The target was the putative 60S ribosomal protein L33-B from Agaricomycotina.

Target sequence: MASRLYIKGRILGHKRGKRNSRPNQSLLQIEGVDNKEAAGHYLGKRVAYVYKAKREINGSRVRVIWGRISRSHGNSGAVKSKFRTNLPAKTFGASCRIMLFPSNI

Starting antibody Fv, with each chain numbered sequentially: VH: EVQLVQSGAEVKKPGESLKISCKGSGYSSTFLFIGWVRQMPGKGLEWMGIIDIDFGETRYSPSFQGQVTISADKSITTAYLQWSSLKASDTAMYYCAREILFSTADAYDLWGQGTLVTVSS VL: DIVMTQTPLSSPVTLGQPASISCRSSQSLLDYFGDNYLSWLQQRPGQPPRLLIYEASNRFSGVPDRFSGSGAGTDFTLKISRVEAEDVGVYYCMQTRHDPPTFGGGTKVEIK

A model of the two together, with the target as the first chain:
């Protein structure tokens, strides 16, 4: 059975280190993932935050901020992720895509 | 302007191979997912599969798994649809389309002009 | 595979009058977060498909406001408030919630 190249996630919040300049981590909920064991299957997967910008670049207003799932968070299936550029606070509740490939596992 | 430009119409005989192309032009993003859709003469639309141009990962509809090969060359932003041995039942219009990737939609917002493939003896 | 059932198969309409197209899926198209993965496409004679509506009700950029989508879960409707000559063609619903993505059988809109 064919499957999607990605699974949907939702941005639950952002966390900044209080005492250093570490990049913010973003907390994600992954579609259908409700426990820590299931969340573990997504560690290291790429995450895309895709948005539509005001200006075109090379004929497109679609932009992507890439990140990776770094670790599980809690026991209810949430994960922490680290994006190449910190996501704006306004992205709370926004959707993201967790790329299922490469599946080097 | 962003476009998907497909290769030209093909007239083939059963048993011949064929590779048709879909090139993104005016597009500099490395984040591009291209789906292939078949439309048999006088019929509706059928989803065949999808490819991540950058990574080359593919997914196929079960109806087309093993029947066609989807591939890409990211250096020229091009996806391909390929048959090793055409059948008369492969006669159809073939569209490529870009999947919208922003977080609230999985729609296909940009379509190629189509490639007509005719397979007859 | 998810079956998408469109009605009517053909919709001859007097110019300026409304048209309504129904699409029913064999399973819910709601995702985990409550979004509907249903889009509407228009295919004019001799042309490739064109996106009209995504997420059941969101009009795509450049689509006239006489087109509207509604519905949720399994039952969806596309309405054209006042049909114009340029609206002639075949309309498809498409689901992308379940693998593989599937289309409805199409509804031909024509001027009588």
């Amino acid at each position: 059975m064919a499957s999607r190249l990605y699974i949907k996630g939702r941005i639950l919040g952002h966390k900044r280190g209080k005492r250093n300049s570490r990049p913010n981590q973003s907390l994600l909920q992954i579609e259908g993932v409700d426990n820590k064991e299931a969340a573990g299957h997504y560690l290291g997967k790429r995450v895309a935050y895709v948005y539509k910008a005001k200006r075109e670049i090379n004929g497109s207003r679609v932009r992507v901020i890439w990140g990776r799932i770094s670790r599980s968070h809690g026991n209810s299936g949430a994960v922490k992720s680290k994006f190449r550029t910190n996501l704006p606070a306004k992205t709370f509740g926004a959707s993201c895509r967790i790329m299922l490939f490469p599946s080097n596992i | 302007e962003v476009q998907l430009v497909q290769s030209g119409a093909e007239v083939k005989k059963p048993g011949e191979s064929l590779k048709i192309s879909c090139k993104g032009s005016g597009y500099s993003s490395t984040f591009l997912f291209i789906g292939w859709v078949r439309q048999m003469p006088g019929k509706g639309l059928e989803w065949m599969g999808i490819i991540d141009i950058d990574f080359g990962e593919t997914r196929y509809s079960p109806s087309f798994q093993g029947q066609v090969t989807i591939s890409a060359d990211k250096s020229i932003t091009t996806a391909y649809l390929q048959w090793s041995s055409l059948k008369a039942s492969d006669t159809a219009m073939y569209y490529c389309a870009r999947e919208i990737l922003f977080s609230t939609a999985d729609a296909y917002d940009l379509w190629g002009q189509g490639t007509l493939v005719t397979v007859s003896s | 595979d998810i079956v998408m059932t469109q009605t009517p198969l053909s919709s001859p309409v007097t110019l300026g009058q409304p048209a309504s197209i129904s699409c029913r899926s064999s399973q819910s198209l709601l995702d985990y977060f409550g979004d509907n993965y249903l889009s509407w496409l228009q295919q004019r004679p001799g042309q490739p498909p064109r996106l009209l509506i995504y997420e059941a009700s969101n009009r795509f950029s450049g689509v006239p406001d006489r087109f509207s989508g509604s519905g949720a879960g399994t039952d969806f409707t596309l309405k054209i408030s006042r049909v114009e000559a340029e609206d002639v063609g075949v309309y498809y619903c498409m689901q992308t919630r379940h693998d593989p993505p599937t289309f409805g059988g199409g509804t031909k809109v024509e001027i009588k």

All structures and binding changes described here were computed, not measured.

## Trial 1

As a result of Y to V at heavy position 27 and F to M at light position 33, predicted affinity fell sharply below that of the starting design, which remained the running best. Heavy Y27 had only grazed target N58, whereas light F33, in CDR-L1, had covered target K8, G9, R10, Q29 and E31. The light edit was therefore the likelier cause, although the variant could not be placed reliably.

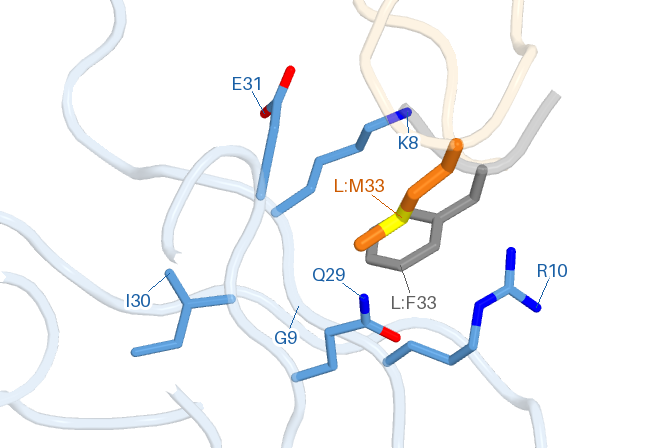
F to M at light position 33, old side chain gray and new orange, with target K8–R10 and Q29–E31 in blue. Throughout, dashed lines are the polar contacts of just the one model drawn; the text follows the consensus of the predictions, so the two can differ.

## Trial 2

The variant with F to I at heavy position 33 and S to T at light position 61 was predicted to bind about as tightly as the running best and was not kept. The smaller CDR-H1 side chain retained target L5 but lost M99, while light 61 made no lasting contact. New interactions elsewhere with target S3 and R4 may have compensated.

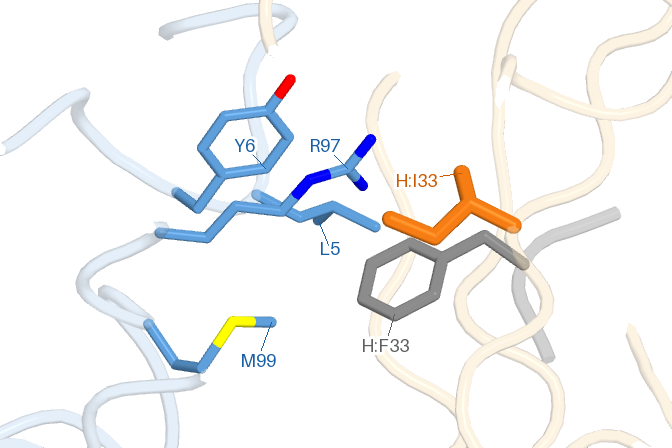
F to I at heavy position 33, with target L5, Y6, R97 and M99.

## Trial 3

With F to K at heavy position 31 and E to L at heavy position 57, modelled binding was far weaker. Heavy F31 had rested against target A48, V50, V64, W66 and M99, and heavy E57 against target F101. No dependable complex emerged. Placing a charge on that hydrophobic patch was plausibly costly, but the edits were not separated.

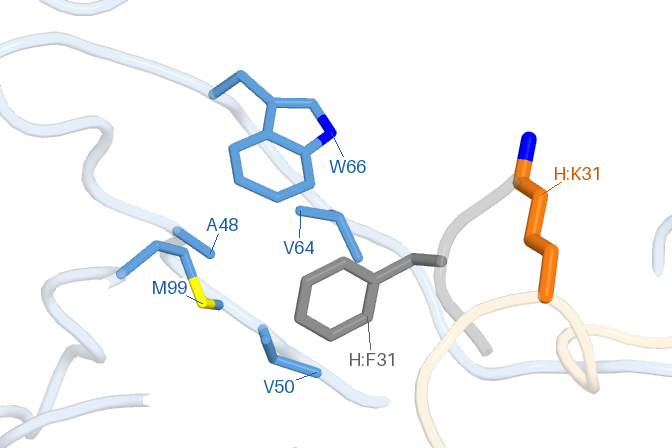
F to K at heavy position 31, overlaid on the earlier pose, with target A48, V50, V64, W66 and M99.

## Trial 4

This mutant carried T to L at heavy position 58 and F to Q at light position 33; predicted binding was greatly diminished, and its placement uncertain. Heavy T58 had merely brushed target L5, so suspicion again fell on the missing light-chain ring.

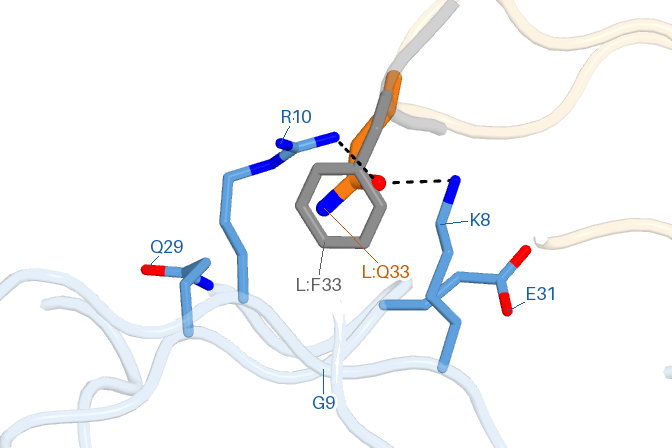
F to Q at light position 33, with target K8–R10, Q29 and E31.

## Trial 5

Next to the running best, the variant with F to L at heavy position 102 and F to D at light position 60 was predicted to bind better, and both edits were carried forward. In CDR-H3, leucine kept target V50 and exchanged V62 for Y51 and K52, perhaps fitting there more easily than a rigid ring. Light 60 made no persistent contact, but contacts elsewhere rearranged, and neither edit could be credited alone.

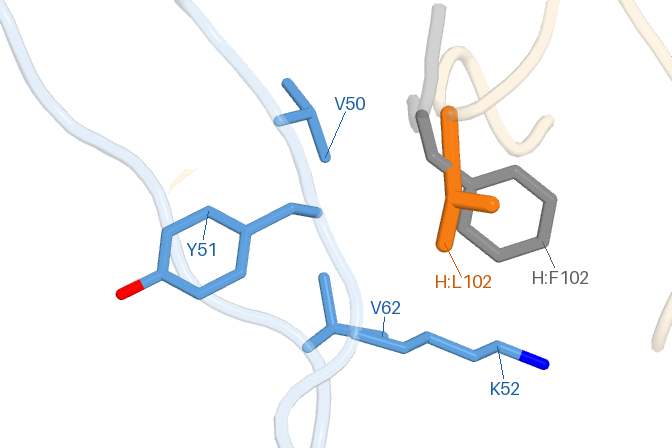
F to L at heavy position 102, with target V50–K52 and V62.

## Trial 6

Judged by the prediction, D to Y at light position 35 was a loss for binding. The aspartate had formed salt bridges with target K8 and R10. Tyrosine lay against K8 and hydrogen-bonded to the target G93 backbone, apparently a poor exchange for charge pairing.

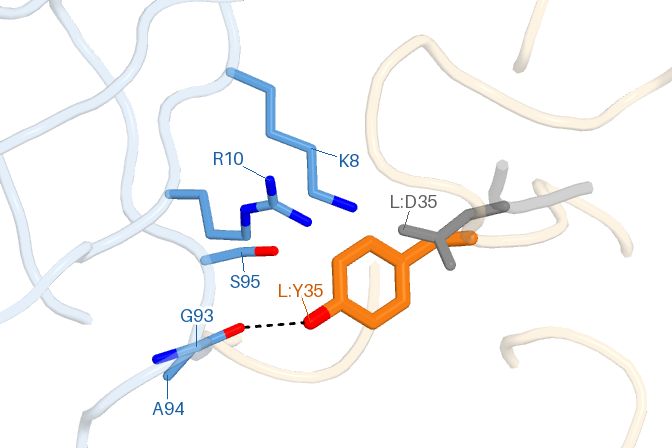
D to Y at light position 35, with target K8, R10 and G93–S95.

## Trial 7

Following L to D at heavy position 102 and H to D at light position 98, much predicted affinity was lost. Light H98 had scarcely reached target R4, whereas heavy L102 had sat against target V50, Y51 and K52. A carboxylate probably suited the leucine's site poorly, though no reliable structure supported this inference.

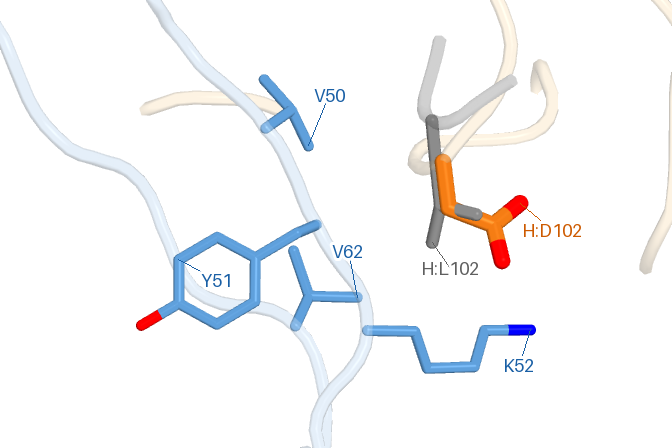
L to D at heavy position 102, with target V50–K52 and V62.

## Trial 8

The complex with F to V at light position 33 and H to F at light position 98 was predicted to be far weaker than that of the running best. Its geometry was unresolved. Since light H98 had been peripheral, the result suggested that a small hydrophobic residue could not replace the ring at light 33.

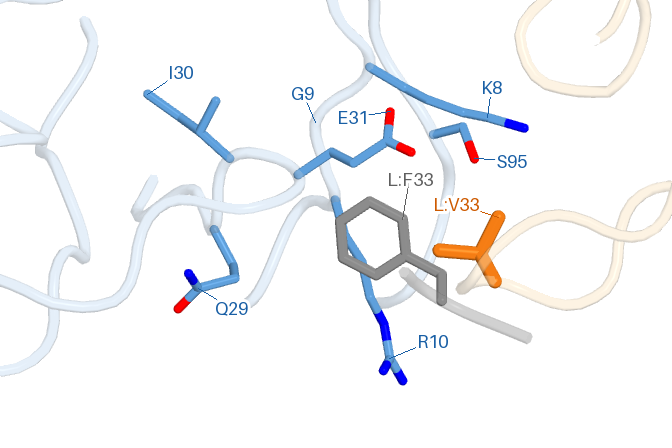
F to V at light position 33, with target K8–R10, Q29–E31 and S95.

## Trial 9

With L to Y at heavy position 102 and D to Y at light position 31, the antibody was expected to bind far less tightly. It could not be positioned with confidence. Light D31 had formed a salt bridge with target K8, despite lying near the like-charged target E31. Either removing that bridge or enlarging heavy 102 could have been responsible.

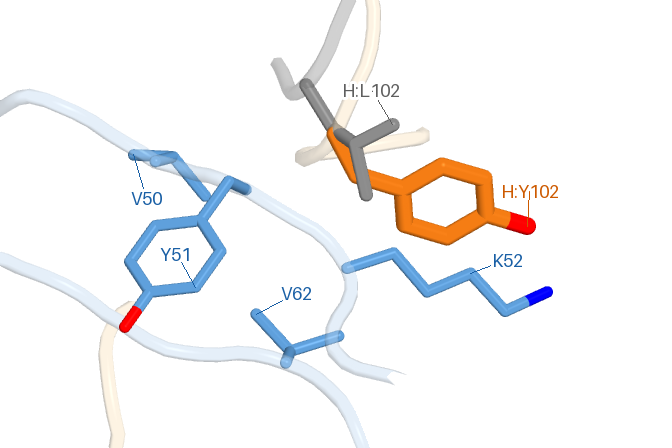
L to Y at heavy position 102, with target V50–K52 and V62.

## Trial 10

This mutant carried R to D at heavy position 59; predicted binding was roughly preserved, and the edit was not retained. The CDR-H2 arginine had lain along target A2, S3 and R4, whereas aspartate only skimmed that segment. Relief of repulsion from R4 may have offset the lost packing.

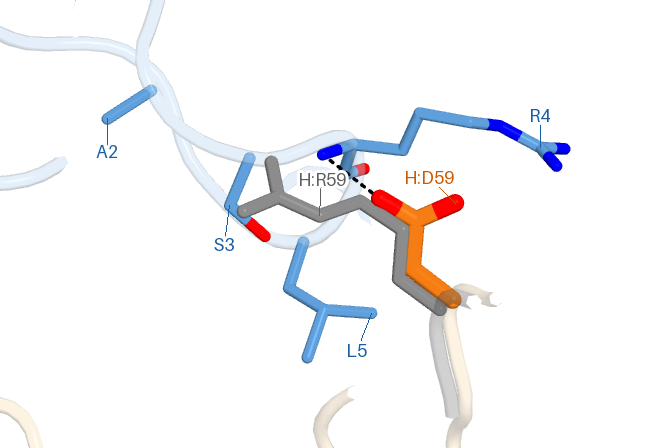
R to D at heavy position 59, with target A2–L5.

## Trial 11

Compared with the running best, the variant with F to K at light position 33 was predicted to bind far worse. No trustworthy arrangement was found, but this single edit isolated the position. The flat ring presumably complemented the surface around target G9 as flexible lysine could not, and target K8 and R10 may also have repelled the new charge.

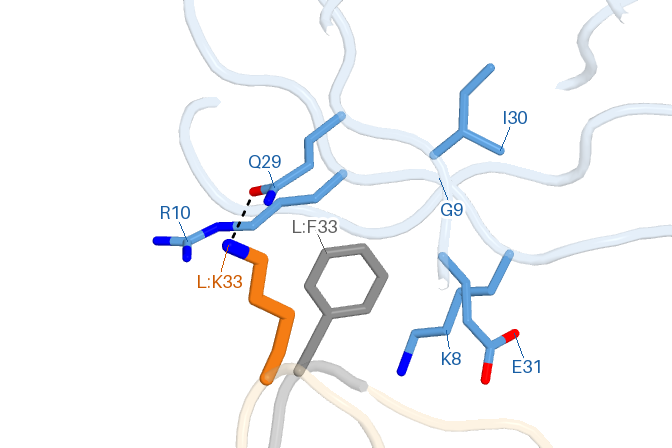
F to K at light position 33, with target K8–R10 and Q29–E31.

## Trial 12

Taken together, L to Q at heavy position 102 and D to S at light position 35 were a loss for predicted binding. Glutamine made only glancing contact with target V50, K52 and R97, and serine gave up the salt bridges to target K8 and R10. Either change could have explained the decline.

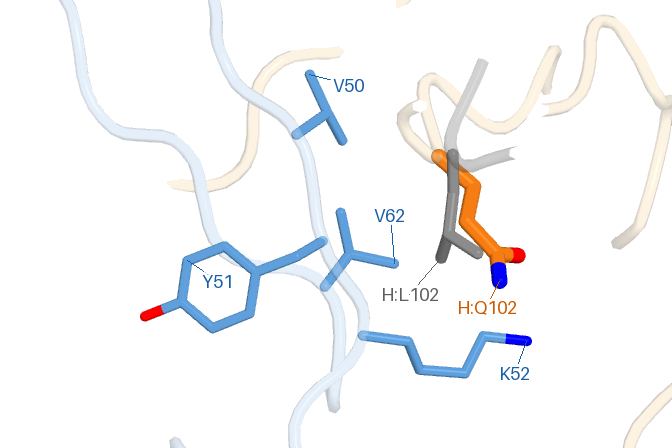
L to Q at heavy position 102, with target V50–K52 and V62.

## Trial 13

As a result of S to I at heavy position 103 and F to I at light position 33, computed affinity dropped steeply, leaving no credible binding mode. Heavy S103 had only lightly touched target S95 and R97. Loss of the light-chain ring was again the simpler explanation.

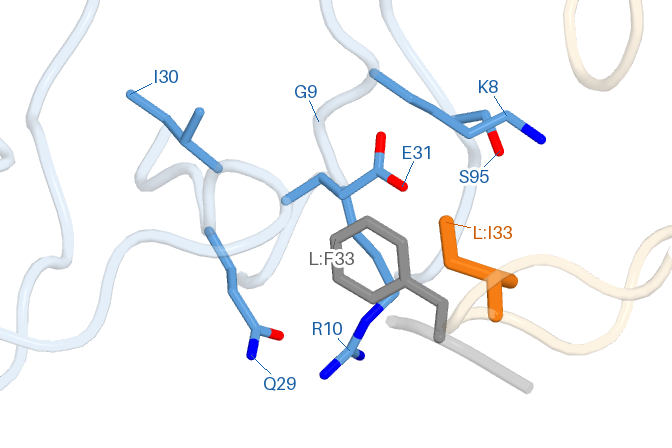
F to I at light position 33, with target K8–R10, Q29–E31 and S95.

## Trial 14

The variant with P to G at light position 100 was modelled as binding about as tightly as the running best and was set aside. This CDR-L3 proline had only grazed target M1, so little seemed at stake when glycine lost that contact.

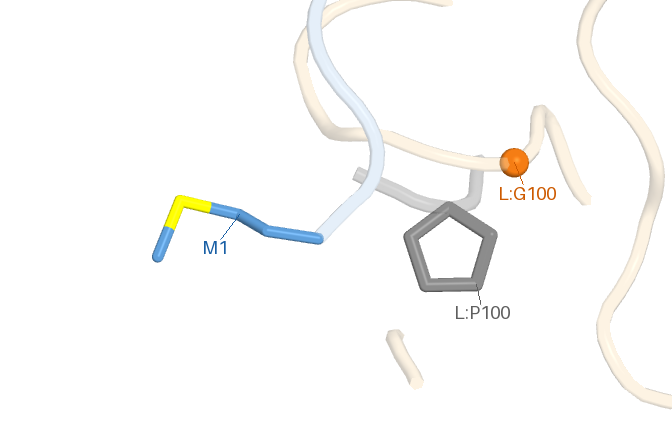
P to G at light position 100, with target M1.

## Trial 15

With S to F at heavy position 29 and Y to S at light position 32, the antibody was predicted to bind more tightly, and both edits joined the running best. Light Y32 had leaned on target Q29, E31 and G32. Serine instead hydrogen-bonded to E31 and the G32 backbone, suggesting that a small polar residue suited this loop. Heavy 29 had no stable contact before or after, but nearby heavy F31 and F33 gained packing, so an indirect contribution remained possible.

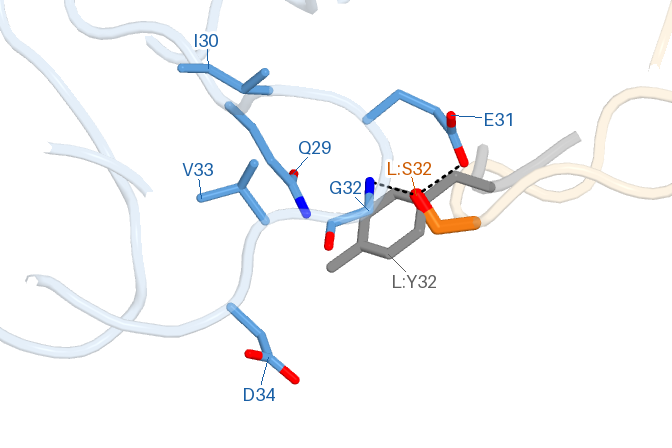
Y to S at light position 32, with target Q29–D34.

## Trial 16

This mutant carried Y to L at heavy position 27 and I to R at heavy position 50; predicted binding was severely diminished. Heavy 27 lost its faint contacts, and heavy 50 its packing against target L5. The antibody shifted, losing backbone hydrogen bonds from heavy I100 and S103 to target R97, which new salt bridges apparently could not replace. A long, charged residue at a hydrophobic contact may have driven the movement.

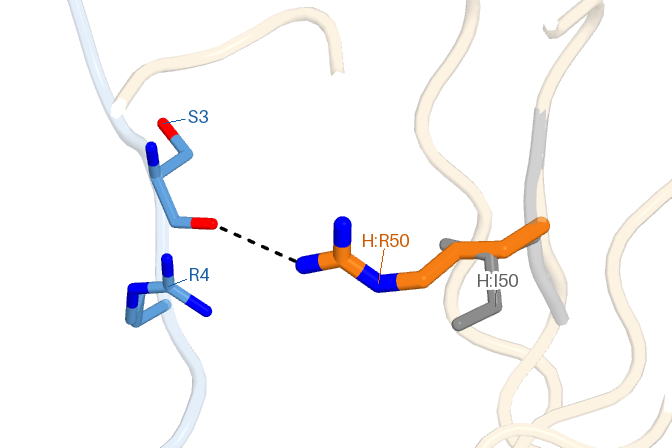
I to R at heavy position 50, the old binder overlaid on the new pose, with target S3 and R4.

## Trial 17

Next to the running best, the variant with E to W at heavy position 57 and F to S at light position 33 was predicted to bind far worse. Tryptophan kept target F101 and added P102, but serine retained only a slight touch on target K8. The lost light-chain packing probably dominated.

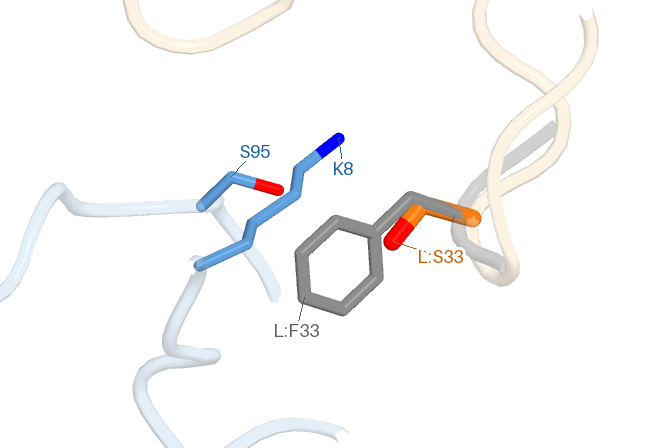
F to S at light position 33, the old binder overlaid on the new pose, with target K8 and S95.

## Trial 18

On the computed evidence, D to F at heavy position 52 was a gain for binding, and it was kept. The CDR-H2 aspartate had hardly reached target L5 and M99, whereas phenylalanine settled against target W66. An aromatic ring likely suited this hydrophobic neighbourhood better than a charge.

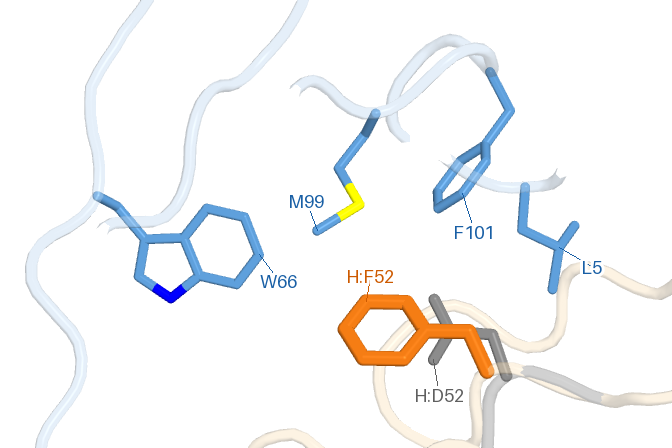
D to F at heavy position 52, with target L5, W66, M99 and F101.

## The resulting design

The best design combined the edits of trials 5, 15 and 18. It was predicted to bind far better than the start, through a confidently modelled interface.

Its sequence was: VH: EVQLVQSGAEVKKPGESLKISCKGSGYSFTFLFIGWVRQMPGKGLEWMGIIFIDFGETRYSPSFQGQVTISADKSITTAYLQWSSLKASDTAMYYCAREILLSTADAYDLWGQGTLVTVSS VL: DIVMTQTPLSSPVTLGQPASISCRSSQSLLDSFGDNYLSWLQQRPGQPPRLLIYEASNRDSGVPDRFSGSGAGTDFTLKISRVEAEDVGVYYCMQTRHDPPTFGGGTKVEIK

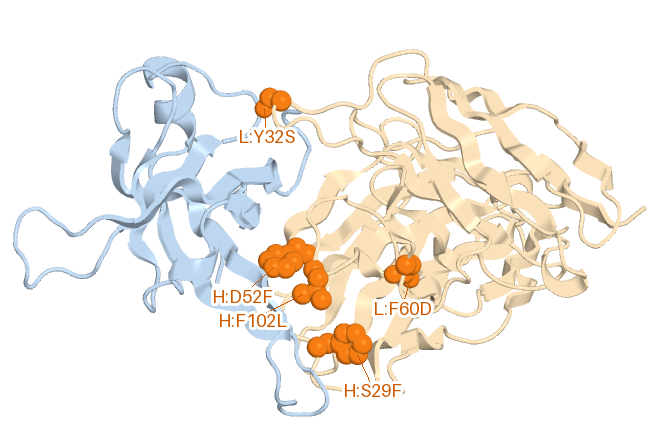
The whole final complex, target pale blue and binder pale orange, with side chains differing from the start as orange spheres.

On the light chain, the predictions favored phenylalanine at position 33, since every variant lacking it fared far worse. Around it they favored aspartates at light 35 and, less certainly, light 31, facing the basic patch at target K8 and R10. On the heavy chain, they favored aromatic residues at 31 and 52 near target W66, and a hydrophobic residue at 50 against target L5, with CDR-H3 backbone hydrogen bonds to target R97 intact. Leucine at heavy 102 and a small hydrogen-bonding residue at light 32 also appeared beneficial, although, as for heavy 31 and 50, the evidence came only from paired edits. The predictions argued against putting charges into these hydrophobic contacts, removing the CDR-L1 acids, or replacing light F33.